Client: The target is a CRISPR-associated protein from Thermonema: MSGQVYKKCLINLSNHPFEGWGEAQKQAAIREFGAVEDLPFPEIPPQWGIEEVNRLAEEMTQQIVERQPLALHLAGEFTFCYQLVKRLEAAGIRCVVATSRRMVQQLADNRKEVRFEFVRFRDYYSLK

The starting binder is a nanobody, numbered sequentially: EVQLVESGGGLVQPGGSLRLSCAASGRIDDDYIMAWFRQAPGQEREFVAGIALEIGATLYADSVRGRFTNSRDNSKNTLYLQMNSLRAEDTAVYYCAARRVRGQRINSPPSDYDYWGQGTLVTVSS

Backbone model:
């Protein structure tokens, strides 16, 4: 049981832990991937150049490959995410990101209500 | 055309070590996955360890993690499997295999691998 459960999961690499996801997003992830395991998004200092970003992406790639998730949900600092997706594609690890529809309702006193509705998990790259 | 030749198999006592080599001839570039499989008598080939050459990422079967280490020598086009703390259940014919990256996992089934060596026998026995 334990080994099979760990291999059938979505790893959530983002700043938004699973417990904080909207119910539609939680249910979609469970339906498609079985379970969700959080992995904290690493700090990407703004002074870093590409060499530092690449080193971190390499380290993270190894950690994710060793866990053999069903897929990785990835959202965060743009340059790190690009490097990580590139590496994980070469290792055959599916990468996705949640998409949302921004809903804005104009209120009577120049105030706005803004909310986000989950739509889907979109693939970063075409599956083979 | 790619040809793979394994070497380094032999008889070793429990707790001992061996280093297997896989010499590749022909063109193995960074667009390849290379892996070690093993087959004990009466069993199917099982994944042992693999490496995605472009990115250097490695994967090990649970049964060997912490005891076996994959590495390569780019100047000699050679993949190594360092096997430490060997046990009787590690006895098998060990095969080197290679395939191109096609979006499949490092531990994809043997049927996904295009090139295979002849195998080298490892026997762990007192």
């Amino acid at each position: 049981m334990s080994g099979q459960v760990y291999k059938k999961c979505l790893i959530n690499l983002s700043n938004h832990p699973f417990e904080g996801w909207g119910e539609a997003q939680k249910q979609a992830a469970i339906r498609e991937f079985g379970a969700v395991e959080d992995l904290p998004f690493p700090e990407i200092p703004p002074q870093w150049g590409i060499e530092e970003v690449n080193r971190l992406a390499e380290e993270m790639t190894q950690q994710i490959v060793e866990r053999q998730p069903l897929a990785l949900h990835l959202a965060g600092e743009f340059t790190f995410c690009y490097q990580l997706v590139k590496r994980l594609e070469a290792a055959g690890i599916r990468c996705v990101v949640a998409t949302s529809r921004r809903m804005v309702q104009q209120l009577a006193d120049n105030r706005k209500e803004v909310r986000f509705e989950f739509v889907r998990f979109r693939d970063y790259y075409s599956l083979k | 055309e790619v040809q793979l030749v394994e070497s380094g198999g032999g008889l070793v006592q429990p707790g001992g070590s061996l280093r297997l080599s896989c010499a590749a001839s022909g063109r193995i570039d960074d667009d390849y996955i290379m892996a070690w499989f093993r087959q004990a008598p009466g069993q199917e080939r099982e994944f042992v360890a693999g490496i995605a050459l472009e990115i250097g990422a490695t994967l090990y079967a649970d049964s060997v993690r912490g005891r076996f280490t994959n590495s390569r020598d780019n100047s000699k086009n050679t993949l190594y499997l360092q096997m430490n703390s060997l046990r009787a259940e590690d006895t098998a014919v060990y095969y080197c295999a290679a395939r191109r990256v096609r979006g499949q996992r490092i531990n994809s089934p043997p049927s996904d691998y295009d090139y295979w060596g002849q195998g080298t026998l490892v026997t762990v026995s007192s």

Consultant: All structures and binding changes here are computed predictions, not laboratory measurements.

Client: Does p.Ile55Tyr tend to improve or spoil binding?

Consultant: It is predicted to improve it, and becomes the running best. In CDR2, Ile55 rests against the target's helical Arg87 and Ala90; tyrosine also reaches Lys86, its ring probably suiting those long side chains. Elsewhere, binder Ala52 meets target Ala91 and binder Arg65 forms a salt bridge with target Glu66, although binder Arg105 loses hydrogen bonds to target Gln68 and Leu70.

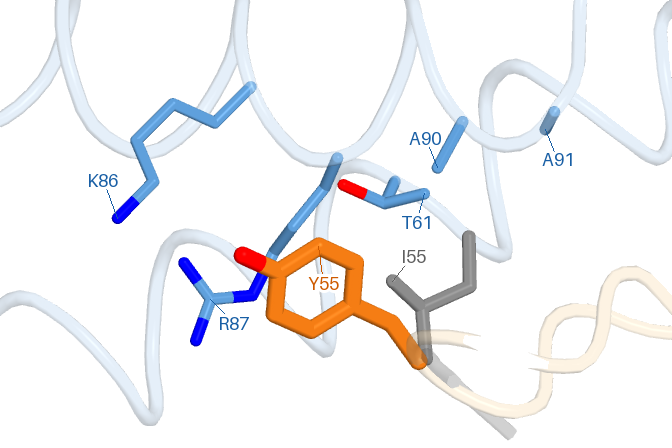
The p.Ile55Tyr site near Lys86, Arg87 and Ala90, with the old side chain gray, the new orange and target residues blue. Each close-up shows one of several predicted models, with close polar atoms joined by dashes; some don't hold up in repeat predictions, and the text doesn't count them.

Client: Does p.Glu54Val + p.Leu59Asn compromise recognition of the target?

Consultant: Yes, severely in the predictions, which give no reliable pose. In CDR2, Glu54 only grazes target Ala90, while Leu59 lies against target Val65 and Gln68. Polar asparagine may suit that valine poorly, but either edit could be responsible.

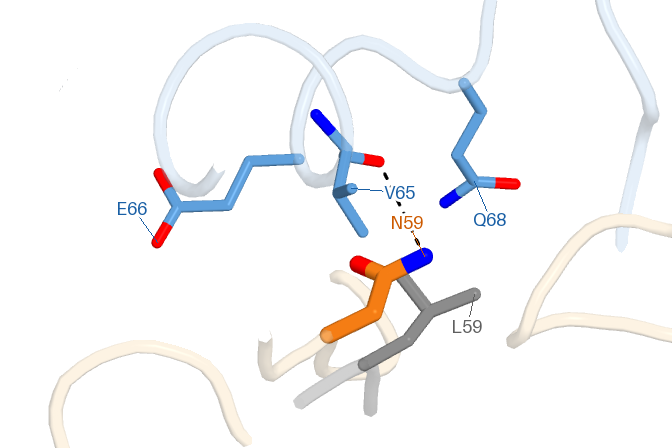
The p.Leu59Asn edit beside target Val65, Glu66 and Gln68.

Client: Does p.Leu59Ile + p.Gly103His compromise binding relative to the running best?

Consultant: Yes, predicted binding is far worse, with no dependable placement. Isoleucine stays hydrophobic but branches closer to the backbone, while histidine adds bulk where CDR3's Gly103 skims target Gly92 and Leu127. Their effects cannot be separated.

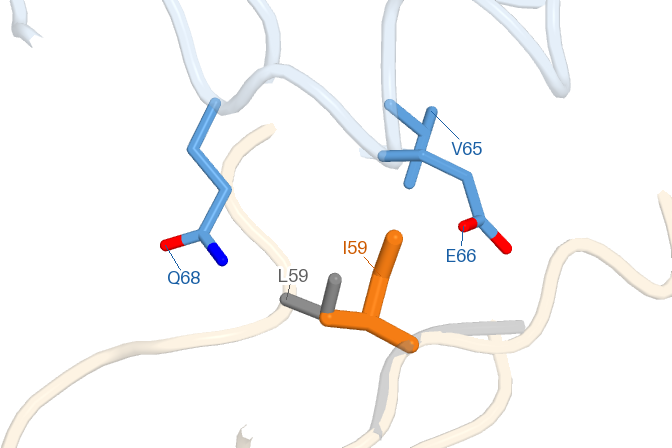
The p.Leu59Ile edit on the earlier pose, near target Val65 and Gln68.

Client: Does p.Ala52Met + p.Asn107Thr help or harm binding?

Consultant: It is expected to harm it greatly, leaving the pose uncertain. CDR2's Ala52 sits against target Ala91, where methionine may not fit. CDR3's Asn107 hardly meets target Gln68, though its replacement could also matter.

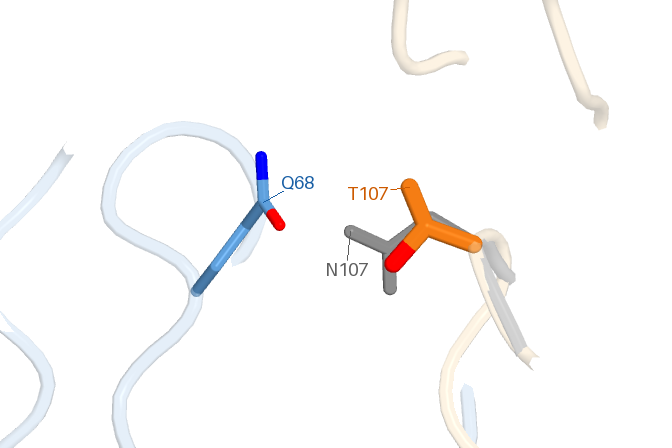
The p.Asn107Thr edit on the earlier pose, near target Gln68.

Client: Does p.Arg99Ile + p.Arg105Thr impair recognition?

Consultant: Yes, modelled recognition falls sharply, and no trustworthy pose emerges. Both edits remove positive charge from CDR3. Arg99 has no consistent partner, while Arg105 hydrogen-bonds to the target's Pro69 backbone, which threonine may be too short to reach.

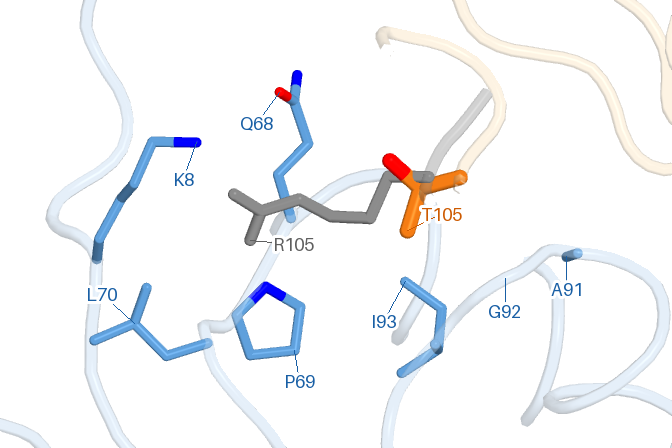
The p.Arg105Thr edit on the earlier pose, near target Gln68, Pro69 and Leu70.

Client: Does p.Ile33Leu + p.Leu59Phe weaken binding against the running best?

Consultant: Yes, greatly, by prediction, with no settled pose. CDR1's Ile33 just brushes target Ala90, and phenylalanine brings a rigid ring to leucine's place on target Val65. Both edits keep hydrophobicity, so shape may be the issue.

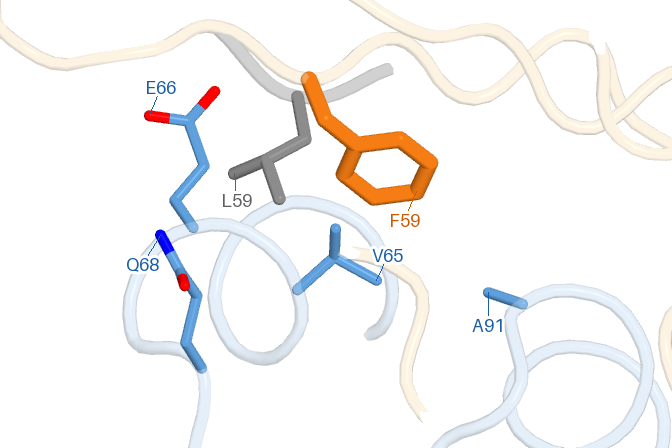
The p.Leu59Phe edit on the earlier pose, near target Val65 and Gln68.

Client: Does p.Tyr55Glu tend to improve or spoil binding?

Consultant: It is predicted to spoil it badly, leaving no credible pose. Glutamate might seem a match for the target's positive Lys86 and Arg87, but the result suggests that covering them and Ala90 with a ring matters more than complementing their charge.

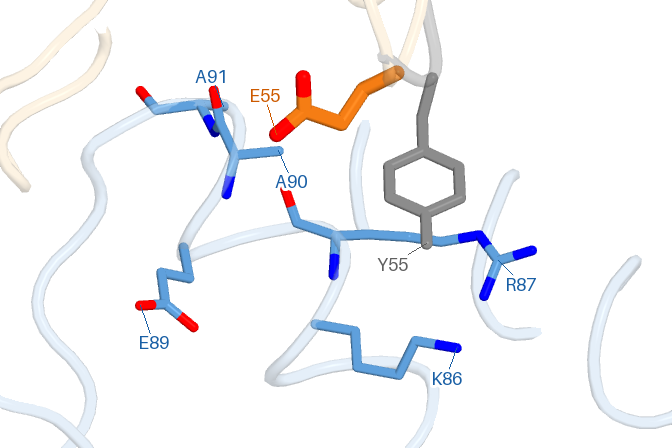
The p.Tyr55Glu edit on the earlier pose, near target Lys86, Arg87, Glu89 and Ala90.

Client: Does p.Ile33Val + p.Ile106Val compromise recognition?

Consultant: Yes, computed recognition is far poorer, with the placement unresolved. Each edit trims one carbon. Ile33 lightly touches target Ala90, as CDR3's Ile106 does target Val65 and Ala91; such faint contacts don't explain so large a loss.

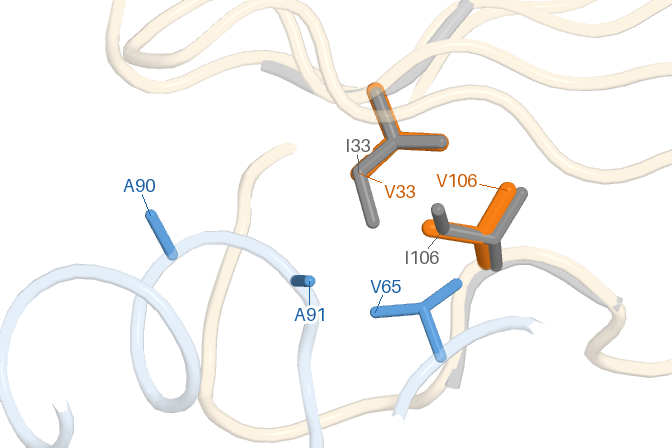
The p.Ile33Val and p.Ile106Val edits on the earlier pose, near target Val65, Ala90 and Ala91.

Client: Does p.Tyr55Glu + p.Gly103Tyr compromise binding relative to the running best?

Consultant: Yes, heavily in the predictions, without a reliable pose. Glu55 alone already does that, presumably by sacrificing the ring's packing on the target helix, so this mutant says little about Tyr103.

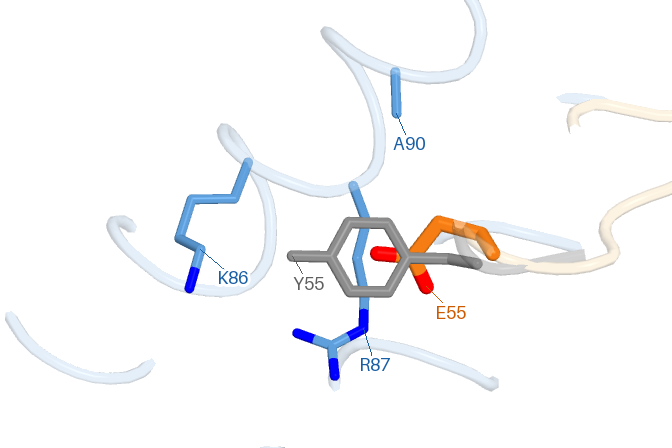
The p.Tyr55Glu edit on the earlier pose, beside target Lys86, Arg87 and Ala90.

Client: Does p.Asn107Asp strengthen or weaken binding?

Consultant: It is expected to weaken it. Aspartate grazes target Gln68 just as asparagine does. Binder Arg105 trades its bond to the target's Pro69 backbone for bonding and packing with Gln68, and binder Glu54 settles against target Ala90. The added charge may disturb CDR3, but the contacts give no clear cause.

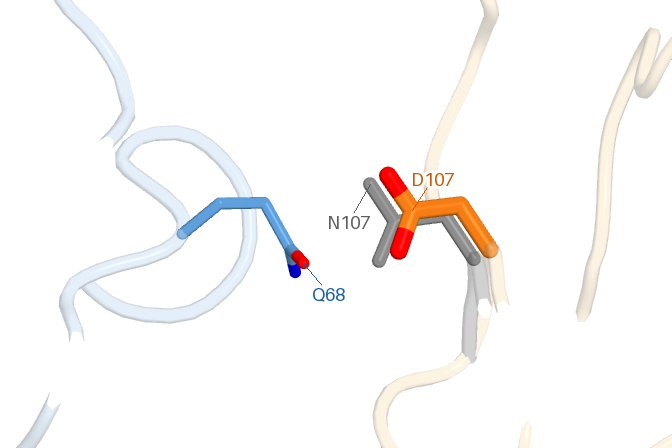
The p.Asn107Asp edit beside target Gln68.

Client: Does p.Leu59Phe + p.Gly103Leu impair recognition?

Consultant: Yes, predicted recognition drops steeply, with no convincing pose. Both mutants carrying Phe59 fare this way, hinting that the surface at target Val65 and Gln68 prefers leucine, though added bulk at binder position 103 could contribute.

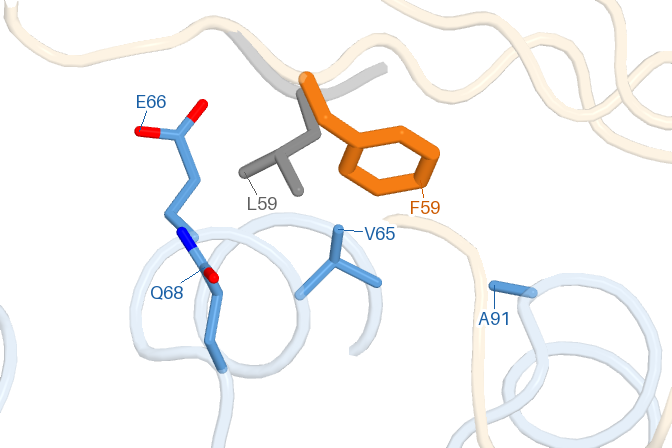
The p.Leu59Phe edit on the earlier pose, beside target Val65, Glu66 and Gln68.

Client: Does p.Ala52Tyr weaken binding against the running best?

Consultant: Yes, modelled binding is much worse, and the pose is indeterminate. This single edit puts a large ring where a methyl group meets target Ala91. Crowding is the likely reason, and would fit the Met52 mutant too.

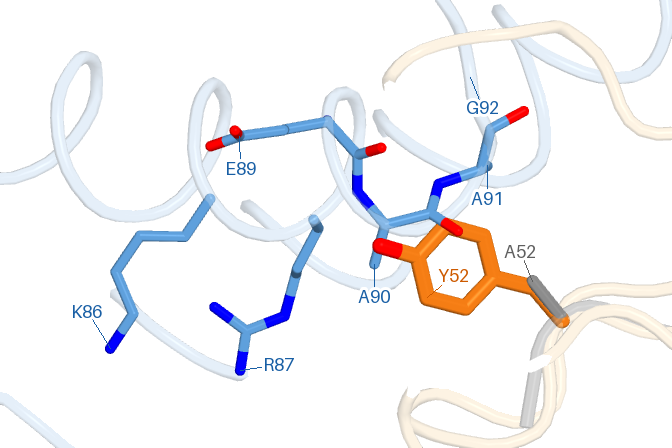
The p.Ala52Tyr edit on the earlier pose, near target Ala90, Ala91 and Gly92.

Client: Does p.Arg105Pro + p.Asn107Gly tend to improve or spoil binding?

Consultant: It is predicted to improve it, and both edits join the running best. The pose shifts: Pro105 gives up arginine's bond to the target's Pro69 backbone and lies against target Tyr6. Gly107 skims target Gln4 and Gln68, and binder Glu54 packs against target Ala90. Rigid proline and flexible glycine may reshape CDR3 together; neither earns the credit alone.

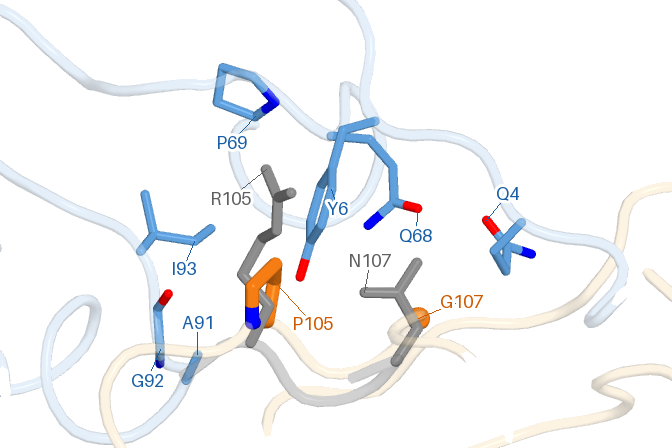
The p.Arg105Pro and p.Asn107Gly edits near target Gln4, Tyr6, Gln68 and Pro69.

Client: Does p.Tyr55Ile + p.Pro105Lys compromise recognition?

Consultant: Yes, computed recognition suffers greatly. Ile55 keeps only target Ala90, losing Lys86 and Arg87. Lys105 leaves target Tyr6, hydrogen-bonds to the target's Gln68 and Pro69 backbones, and packs against Gln68 and Ile93. Binder Gly107 also bonds to Gln68, yet these gains apparently cannot replace the two rings.

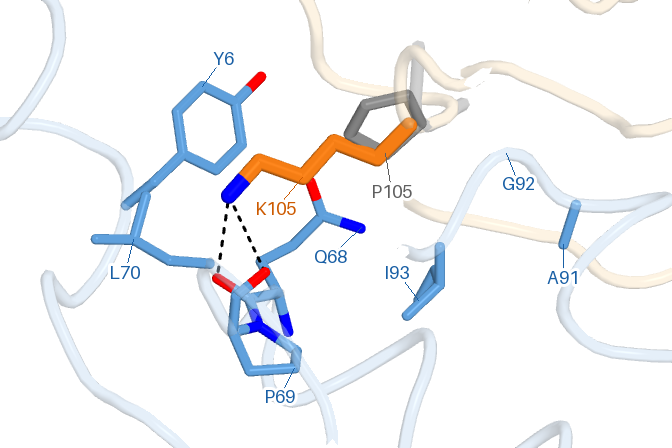
The p.Pro105Lys edit near target Tyr6, Gln68, Pro69 and Ile93.

Client: Does p.Arg102Ile + p.Gly107Lys compromise binding relative to the running best?

Consultant: Yes, predicted binding declines. CDR3 position 102 barely reaches target Lys128 either way. Lys107 replaces glycine's light contacts with a backbone hydrogen bond to target Tyr6. Losing glycine's flexibility may be costly, but the contacts don't settle it.

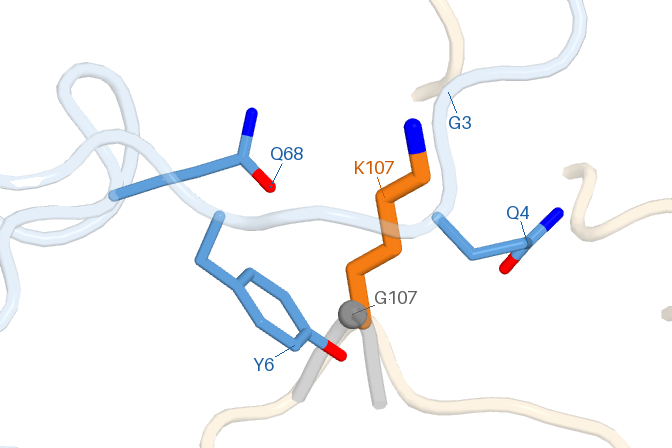
The p.Gly107Lys edit near target Gln4, Tyr6 and Gln68.

Client: Does p.Asp31Tyr + p.Gly103Trp help or harm binding?

Consultant: It is expected to help, and both edits enter the running best. In CDR1, Tyr31 trades aspartate's salt bridge with target Lys128 for packing against Glu89 and Lys128, hydrogen-bonding to the former and the latter's backbone. Where Gly103 merely brushes target Gly92, tryptophan spreads across target Arg94, Asp123, Tyr125 and Leu127, also hydrogen-bonding to Tyr125. Binder Arg100 and Gln104 gain bonds to the target's Lys128 and Gly92 backbones, respectively. Both rings plausibly suit these partly polar surfaces, but their shares are unknown.

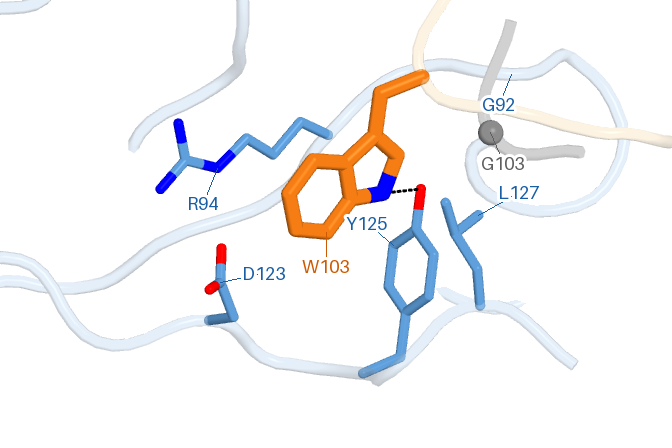
The p.Gly103Trp edit near target Arg94, Asp123, Tyr125 and Leu127.

Client: Does p.Trp103Gly + p.Gly107Asn impair recognition?

Consultant: Yes, modelled recognition is far worse. Gly103 leaves the tryptophan's patch uncovered, and Asn107 loses the backbone hydrogen bond that glycine makes to target Gln68 in the running best. Binder Tyr31 also loses target Glu89 and the Lys128 backbone, suggesting that its contacts depend on CDR3.

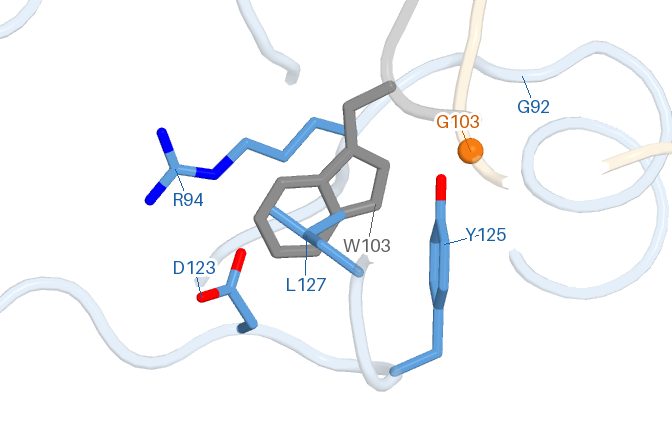
The p.Trp103Gly edit near target Gly92, Arg94, Tyr125 and Leu127.

Client: Does p.Gly107His + p.Asp112Gly weaken binding against the running best?

Consultant: Yes, greatly, according to the predictions. The pose moves, and neither new CDR3 residue holds a steady contact. Gly107's bond to target Gln68 and Asp112's light touch on target Tyr6 disappear, as do binder Tyr31's hydrogen bonds. Either edit might distort the loop.

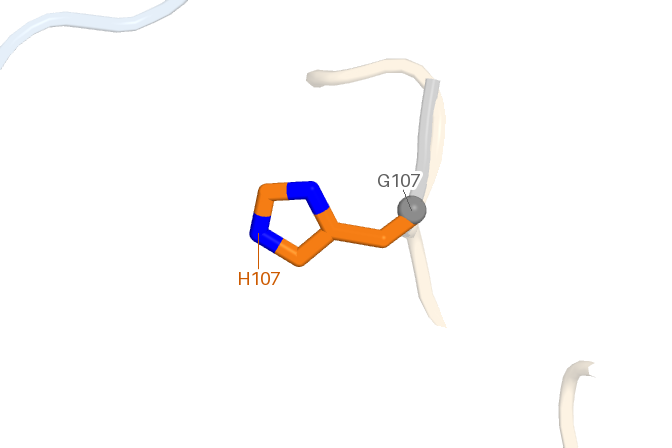
The p.Gly107His site, with the old binder laid onto the new pose and no target residue close enough to draw.

Client: Which design is best overall?

Consultant: The one carrying p.Asp31Tyr + p.Ile55Tyr + p.Gly103Trp + p.Arg105Pro + p.Asn107Gly, predicted to bind far better than the start, with a confidently modelled interface: EVQLVESGGGLVQPGGSLRLSCAASGRIDDYYIMAWFRQAPGQEREFVAGIALEYGATLYADSVRGRFTNSRDNSKNTLYLQMNSLRAEDTAVYYCAARRVRWQPIGSPPSDYDYWGQGTLVTVSS

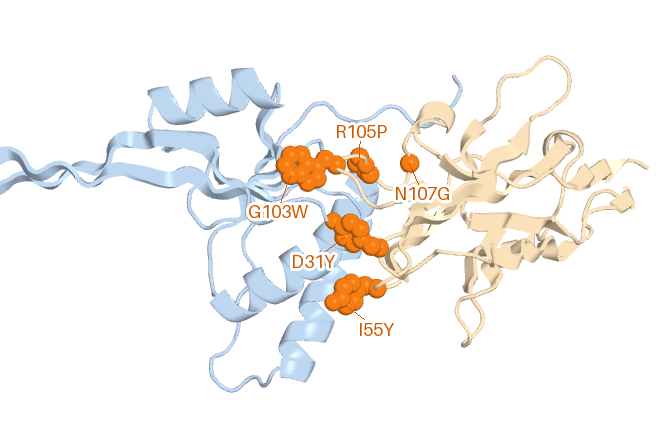
The final complex, with the target pale blue, the binder pale orange and changed side chains as orange spheres.

Client: What does this target want from a binder?

Consultant: The predictions favor aromatic side chains that pack broadly: Tyr55 on the target's Lys86, Arg87 and Ala90, and, supported as a pair, Tyr31 at target Glu89 and Lys128 with Trp103 across target Arg94, Asp123, Tyr125 and Leu127.

Around target Ala91 they favor a small Ala52, accompanied by hydrophobic Ile33 and Ile106. Leu59 covers target Val65, beside binder Arg65's salt bridge to target Glu66. In CDR3, they favor Pro105 against target Tyr6 together with Gly107, whose backbone bonds to target Gln68.

They argue against bulk at binder position 52, glutamate at 55 and aspartate at 107. Replacing Leu59 or Gly107 also looks risky, although that evidence comes from paired edits. Extra hydrogen bonds alone do not ensure better predicted binding, especially when packing is lost.